# Editing an antibody against Cas2

The target is Cas2, a bacterial CRISPR-associated endoribonuclease. Its site is a largely helical surface with adjoining loops, mixing charged and nonpolar side chains.

Target sequence: MPMTVVVTRDVADRYRGFLASVMPEVAPGVYVSPEVSRAVRERIWTVLSDWWATMPGGSVVMSWRDGTSAGGLGLAMLGTPPVELADLDGVLVVRRKASTPPVL

Starting antibody Fv: VH: EVQLVESGGGLVQPGGSLRLSCAASGFTFRRFDMHWVRQAPGKGLEWVAYIDPDLGDTYYADSVKGRFTISADTSKNTAYLQMNSLRAEDTAVYYCAREYNGGGRYRGNFKGLDYWGQGTLVTVSS VL: DIQMTQSPSSLSASVGDRVTITCRASQSVEDFLAWYQQKPGKAPKLLIYSASRLQSGVPSRFSGSRSGTDFTLTISSLQPEDFATYYCQQYLGRHFTFGQGTKVEIK

All structures and binding outcomes here are computed predictions, not measurements. HC and LC mark the binder's heavy and light chains, each numbered sequentially; residues without a chain label belong to the target. Each design is made from the incumbent, the best so far, and compared with it.

## HC p.Arg107Gly + LC p.Glu30Asp

Q: Is this design predicted to bind more tightly or more loosely?

A: More loosely. In the incumbent, HC Arg107 forms a salt bridge with Asp50, and LC Glu30 rests against Phe18, Val47 and Trp51. Shorter side chains may lose that reach, but the new pose is uncertain.

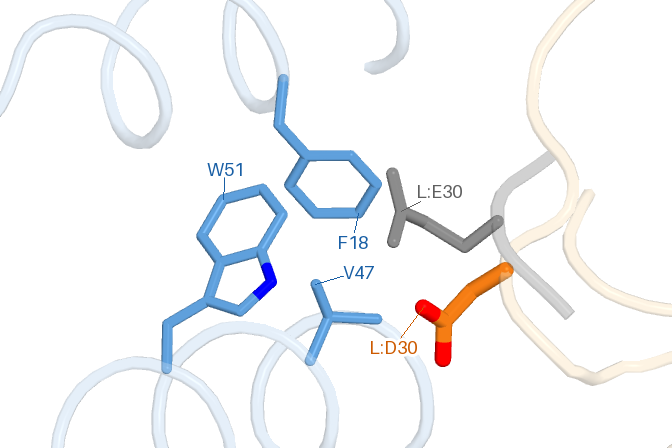
LC p.Glu30Asp near Phe18, Val47 and Trp51, with the old side chain gray, the new orange and target residues blue. The close-ups each come from a single predicted structure, whose polar contacts are dashed; the description keeps to bonds found in a majority of the models.

## HC p.Glu99Trp + LC p.Gln27Leu

Q: Suppose both edits are introduced. What happens to predicted binding?

A: Probably little. HC Trp99 gives up a salt bridge to Arg43, and LC Leu27 replaces a hydrogen bond to Ser21 with packing. New contacts elsewhere may compensate.

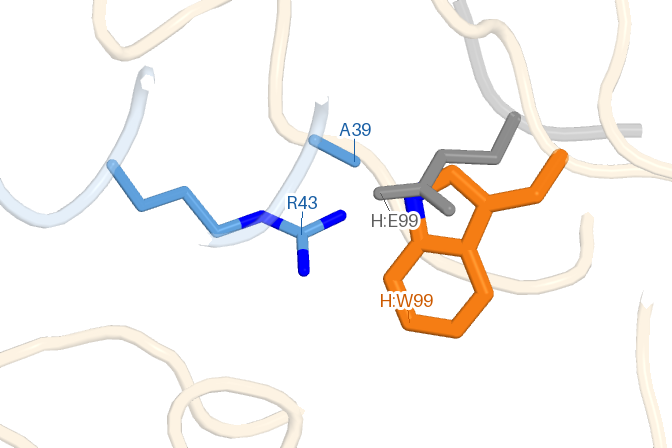
HC p.Glu99Trp near Ala39 and Arg43.

## HC p.Tyr50Arg + HC p.Asp57Ser

Q: What are these CDR-H2 edits expected to do to binding?

A: Diminish it. HC Arg50 hydrogen-bonds to Ser37, where tyrosine packs, but brings positive charge near Arg43, suggesting repulsion. HC position 57 only grazes the target either way.

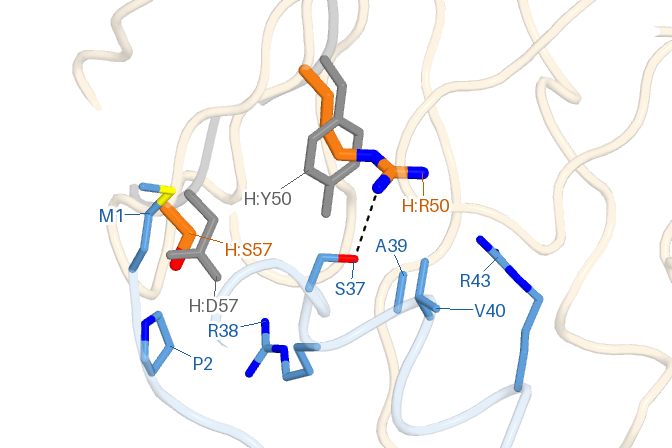
HC p.Tyr50Arg + HC p.Asp57Ser near Pro2, Ser37 and Arg43.

## HC p.Leu55Ile + HC p.Tyr59Phe

Q: What's the likely effect of this pair?

A: No real change in predicted binding. HC Ile55 still lies against Arg38, and HC Phe59 against Glu35 and Ser37. The tyrosine's hydrogen bond to the Ser37 backbone disappears and seems dispensable.

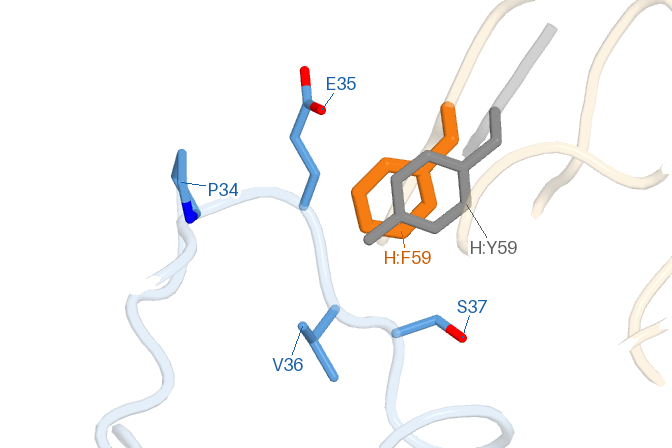
HC p.Tyr59Phe near Glu35 and Ser37.

## HC p.Tyr106Thr

Q: What is the expected affinity change?

A: None to speak of. This CDR-H3 tyrosine has no stable target contact and threonine merely brushes Thr46, so the position appears peripheral.

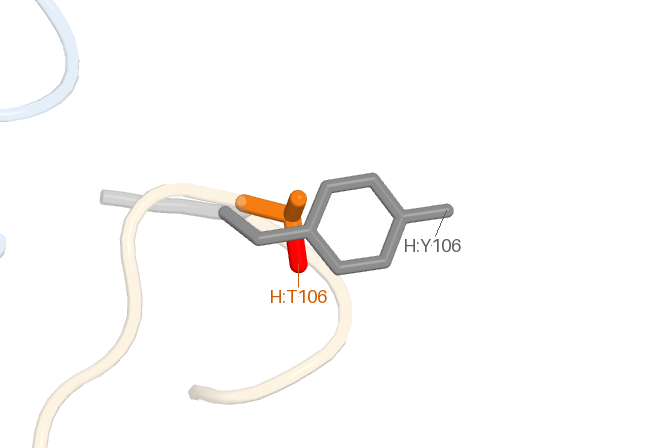
HC p.Tyr106Thr, with no target residue near enough to draw.

## HC p.Asp57Arg + LC p.Glu30Leu

Q: Is this a tighter or a looser binder in prediction?

A: Far looser, with no reliable pose. HC Arg57 may be repelled by nearby Arg38, or branched LC Leu30 may fit the Phe18 patch poorly despite being nonpolar.

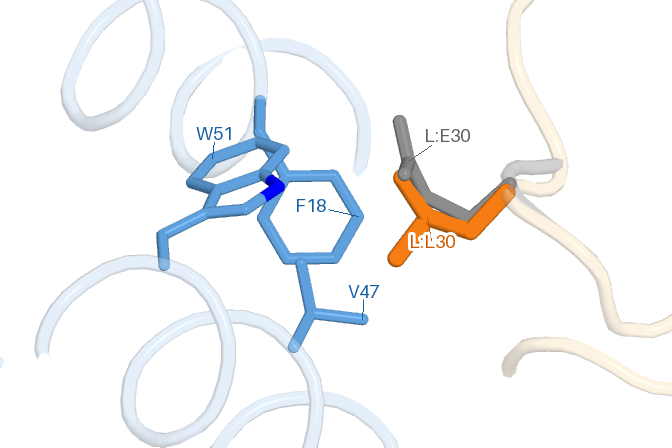
LC p.Glu30Leu overlaid on the incumbent's pose, near Phe18, Val47 and Trp51.

## HC p.Asp52Ser + LC p.Glu30Thr

Q: Suppose these edits are made. How does modelled binding respond?

A: It weakens greatly, and the pose is uncertain. Serine cannot reproduce the salt bridge from HC Asp52 to Arg38, and LC Thr30 may fall short of the nonpolar patch. Either could be responsible.

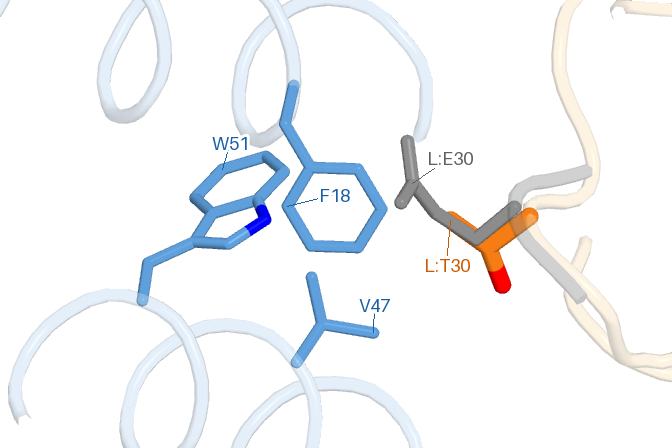
LC p.Glu30Thr near Phe18, Val47 and Trp51.

## LC p.Tyr91Trp

Q: What's this CDR-L3 edit predicted to do to binding?

A: Likely nothing. Both rings lie against Arg43 and the backbone hydrogen bond to it persists, so either aromatic seems to serve.

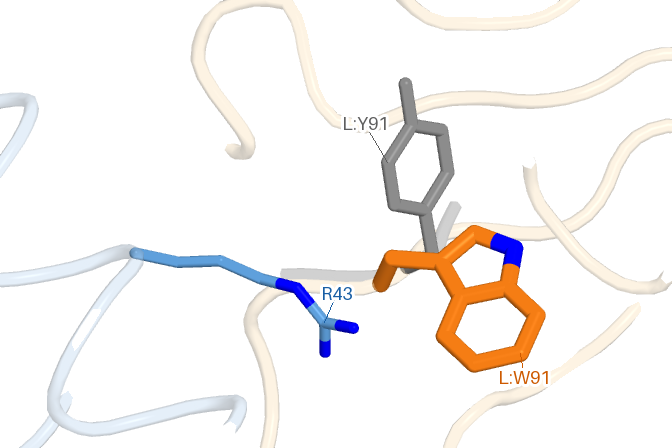
LC p.Tyr91Trp beside Arg43.

## HC p.Asn101Gly + LC p.Tyr91Met

Q: What's the likely effect here?

A: A predicted loss in binding. LC Met91 keeps the backbone bond to Arg43 but loses the packing, while HC Gly101 gains a backbone bond to Arg38. The missing ring or a more flexible CDR-H3 could explain the loss.

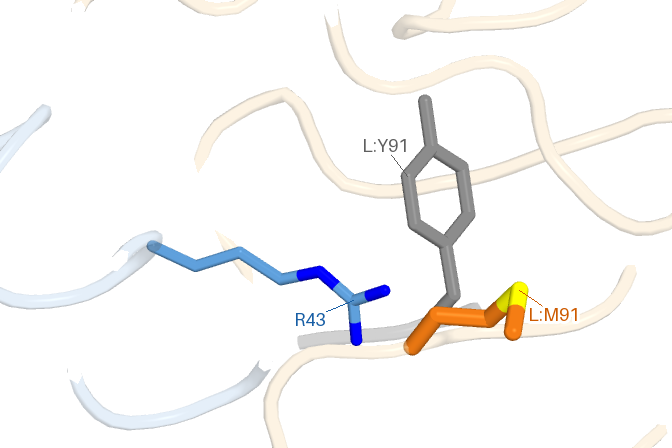
LC p.Tyr91Met beside Arg43.

## LC p.Phe32Lys

Q: What affinity change is expected?

A: A large decrease. LC Phe32, in CDR-L1, lies against Arg43 and Val47. The lysine design cannot be placed reliably, plausibly because it removes that ring and sets positive charge beside Arg43.

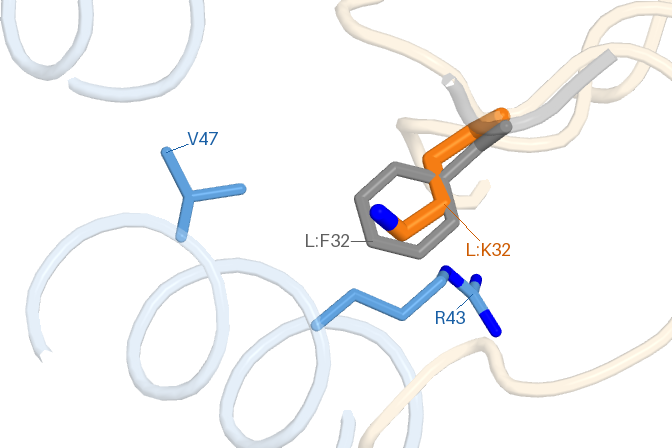
LC p.Phe32Lys overlaid on the incumbent's pose, near Arg43 and Val47.

## LC p.Phe32Gln + LC p.Leu92Lys

Q: Is predicted binding tighter or looser than the incumbent's?

A: Much looser, without a dependable pose. LC Leu92 normally covers Phe18 and Val22. Polar replacements for it and LC Phe32 probably suit this nonpolar surface poorly.

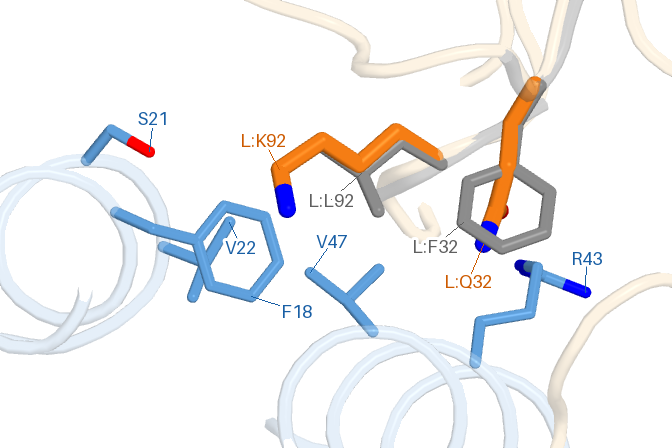
LC p.Phe32Gln + LC p.Leu92Lys overlaid on the incumbent's pose, near Phe18, Val22, Arg43 and Val47.

## HC p.Phe110Trp + LC p.Phe32Tyr

Q: Suppose both rings are swapped. What happens to computed binding?

A: Probably little. HC Trp110 loses contact with Thr46 and LC Tyr32 with Val47, but both stay against Arg43, which may matter more. The starting design remains the incumbent.

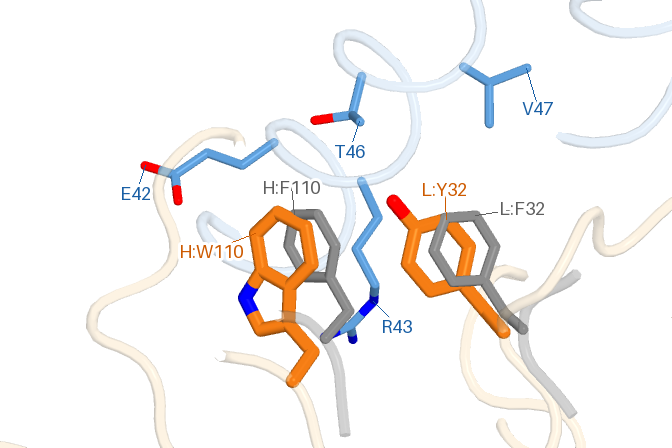
HC p.Phe110Trp + LC p.Phe32Tyr near Glu42, Arg43, Thr46 and Val47.

## LC p.Arg94Ser

Q: What's this CDR-L3 edit expected to do to binding?

A: Enhance it, making this the incumbent. A salt bridge with Glu35 gives way to a hydrogen bond to its backbone. A small polar residue may fit this target loop better than a long, charge-matched one.

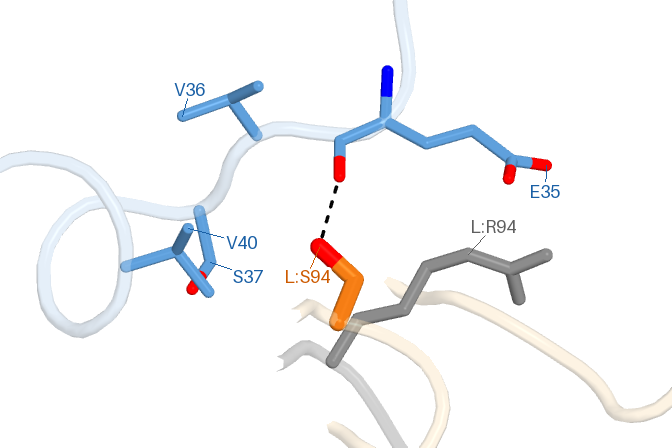
LC p.Arg94Ser near Glu35, Ser37 and Val40.

## HC p.Tyr50His + LC p.Gly93Leu

Q: What's the likely effect of these edits?

A: A predicted gain in binding, and both carry forward. LC Leu93 reaches Val22, whereas glycine only skims Val40 and Arg43. HC His50 loses most contact with Ser37. Added hydrophobic packing is a plausible cause, though neither edit is tested alone.

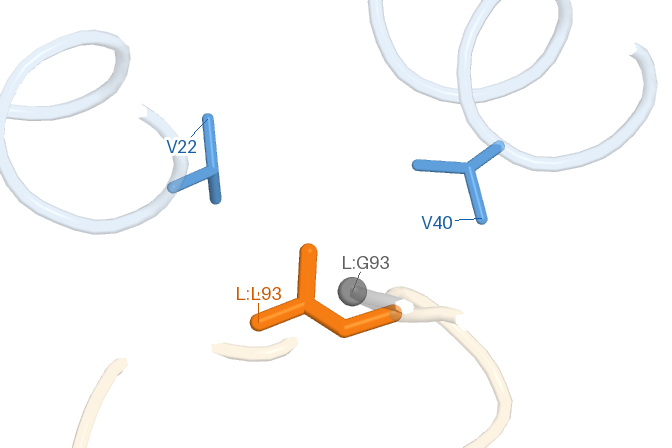
LC p.Gly93Leu near Val22 and Val40.

## HC p.Asp57Leu + LC p.Phe32Leu

Q: What is the expected change in affinity?

A: A large decrease. HC position 57 contacts Pro2 and LC position 32 contacts Arg43 both before and after, so the contacts leave this result unexplained.

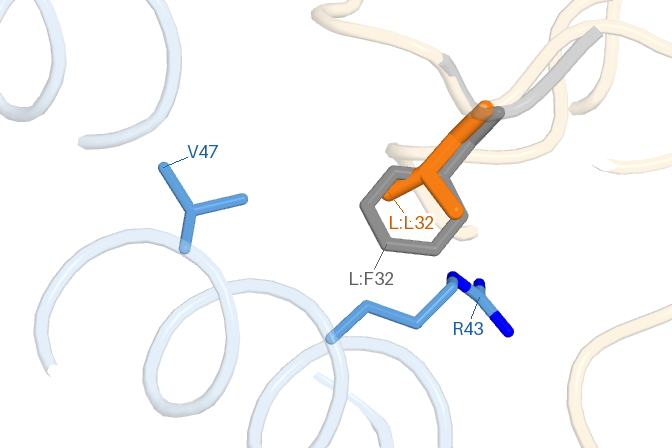
LC p.Phe32Leu near Arg43 and Val47.

## HC p.Tyr59Trp + LC p.Ser94Asp

Q: Is this design modelled as tighter or looser?

A: Tighter, and it becomes the incumbent. LC Asp94 trades serine's bond to Glu35 for hydrogen bonds to the backbone and side chain of Ser37, and nestles against Val40. HC Trp59 loses packing with Met1 and Glu35, stays against Ser37 and bonds to the Glu35 backbone. Together they seem to satisfy the loop's polar groups more fully.

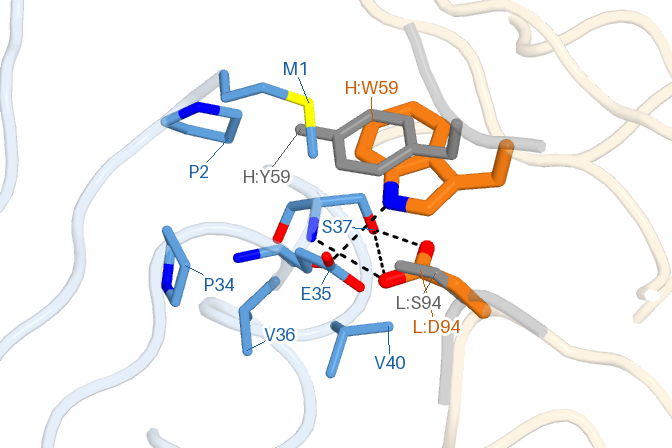
HC p.Tyr59Trp + LC p.Ser94Asp near Glu35, Ser37 and Val40.

## HC p.Asn101Gln + LC p.Asp94Asn

Q: Suppose this pair is introduced. What happens to predicted binding?

A: It weakens, so the incumbent stays. LC Asn94 keeps the Ser37 bonds and adds one to the Glu35 backbone, but loses the charge and Val40 packing. HC Gln101 contacts Arg38 through its side chain in place of a backbone bond. The losses may outweigh the gains.

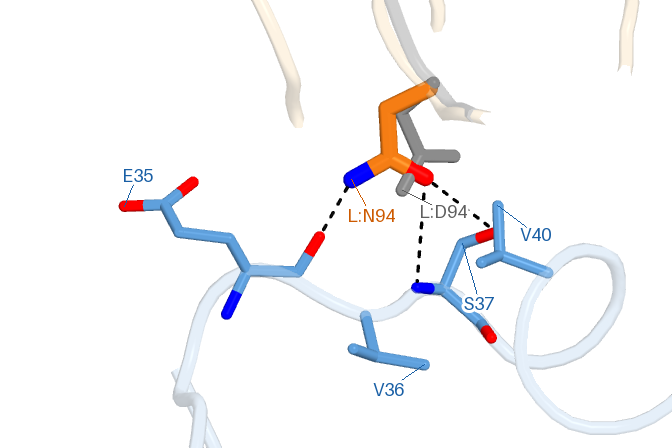
LC p.Asp94Asn near Glu35, Ser37 and Val40.

## What Cas2 wants from a binder

The best design carries HC p.Tyr50His + HC p.Tyr59Trp + LC p.Gly93Leu + LC p.Arg94Asp and is predicted to bind far better than the start.

Final sequence: VH: EVQLVESGGGLVQPGGSLRLSCAASGFTFRRFDMHWVRQAPGKGLEWVAHIDPDLGDTWYADSVKGRFTISADTSKNTAYLQMNSLRAEDTAVYYCAREYNGGGRYRGNFKGLDYWGQGTLVTVSS VL: DIQMTQSPSSLSASVGDRVTITCRASQSVEDFLAWYQQKPGKAPKLLIYSASRLQSGVPSRFSGSRSGTDFTLTISSLQPEDFATYYCQQYLLDHFTFGQGTKVEIK

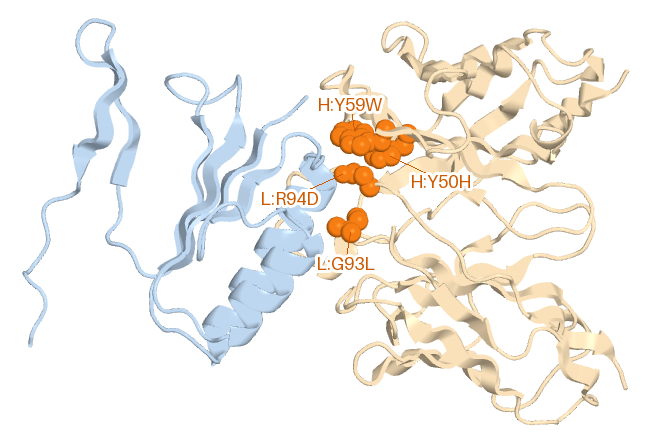
The final complex, with Cas2 pale blue, the binder pale orange and changed side chains as orange spheres.

The predictions favor aromatic rings around Arg43, at LC positions 32 and 91 and HC position 110, and leucines at LC positions 92 and 93 against Phe18 and Val22. Along the loop from Glu35 to Ser37, they favor short, hydrogen-bonding LC Asp94 together with HC Trp59.

The best design also keeps salt bridges from HC Asp52 and HC Asp54 to Arg38, HC Arg107 to Asp50, and HC Glu99 to Arg43, though the last appears replaceable.

The predictions argue against placing positive charge near Arg43 or removing the ring at LC position 32. Every design replacing LC Glu30, HC Asp57 or HC Asn101 also fares worse, but always with a second edit, so their individual importance remains uncertain.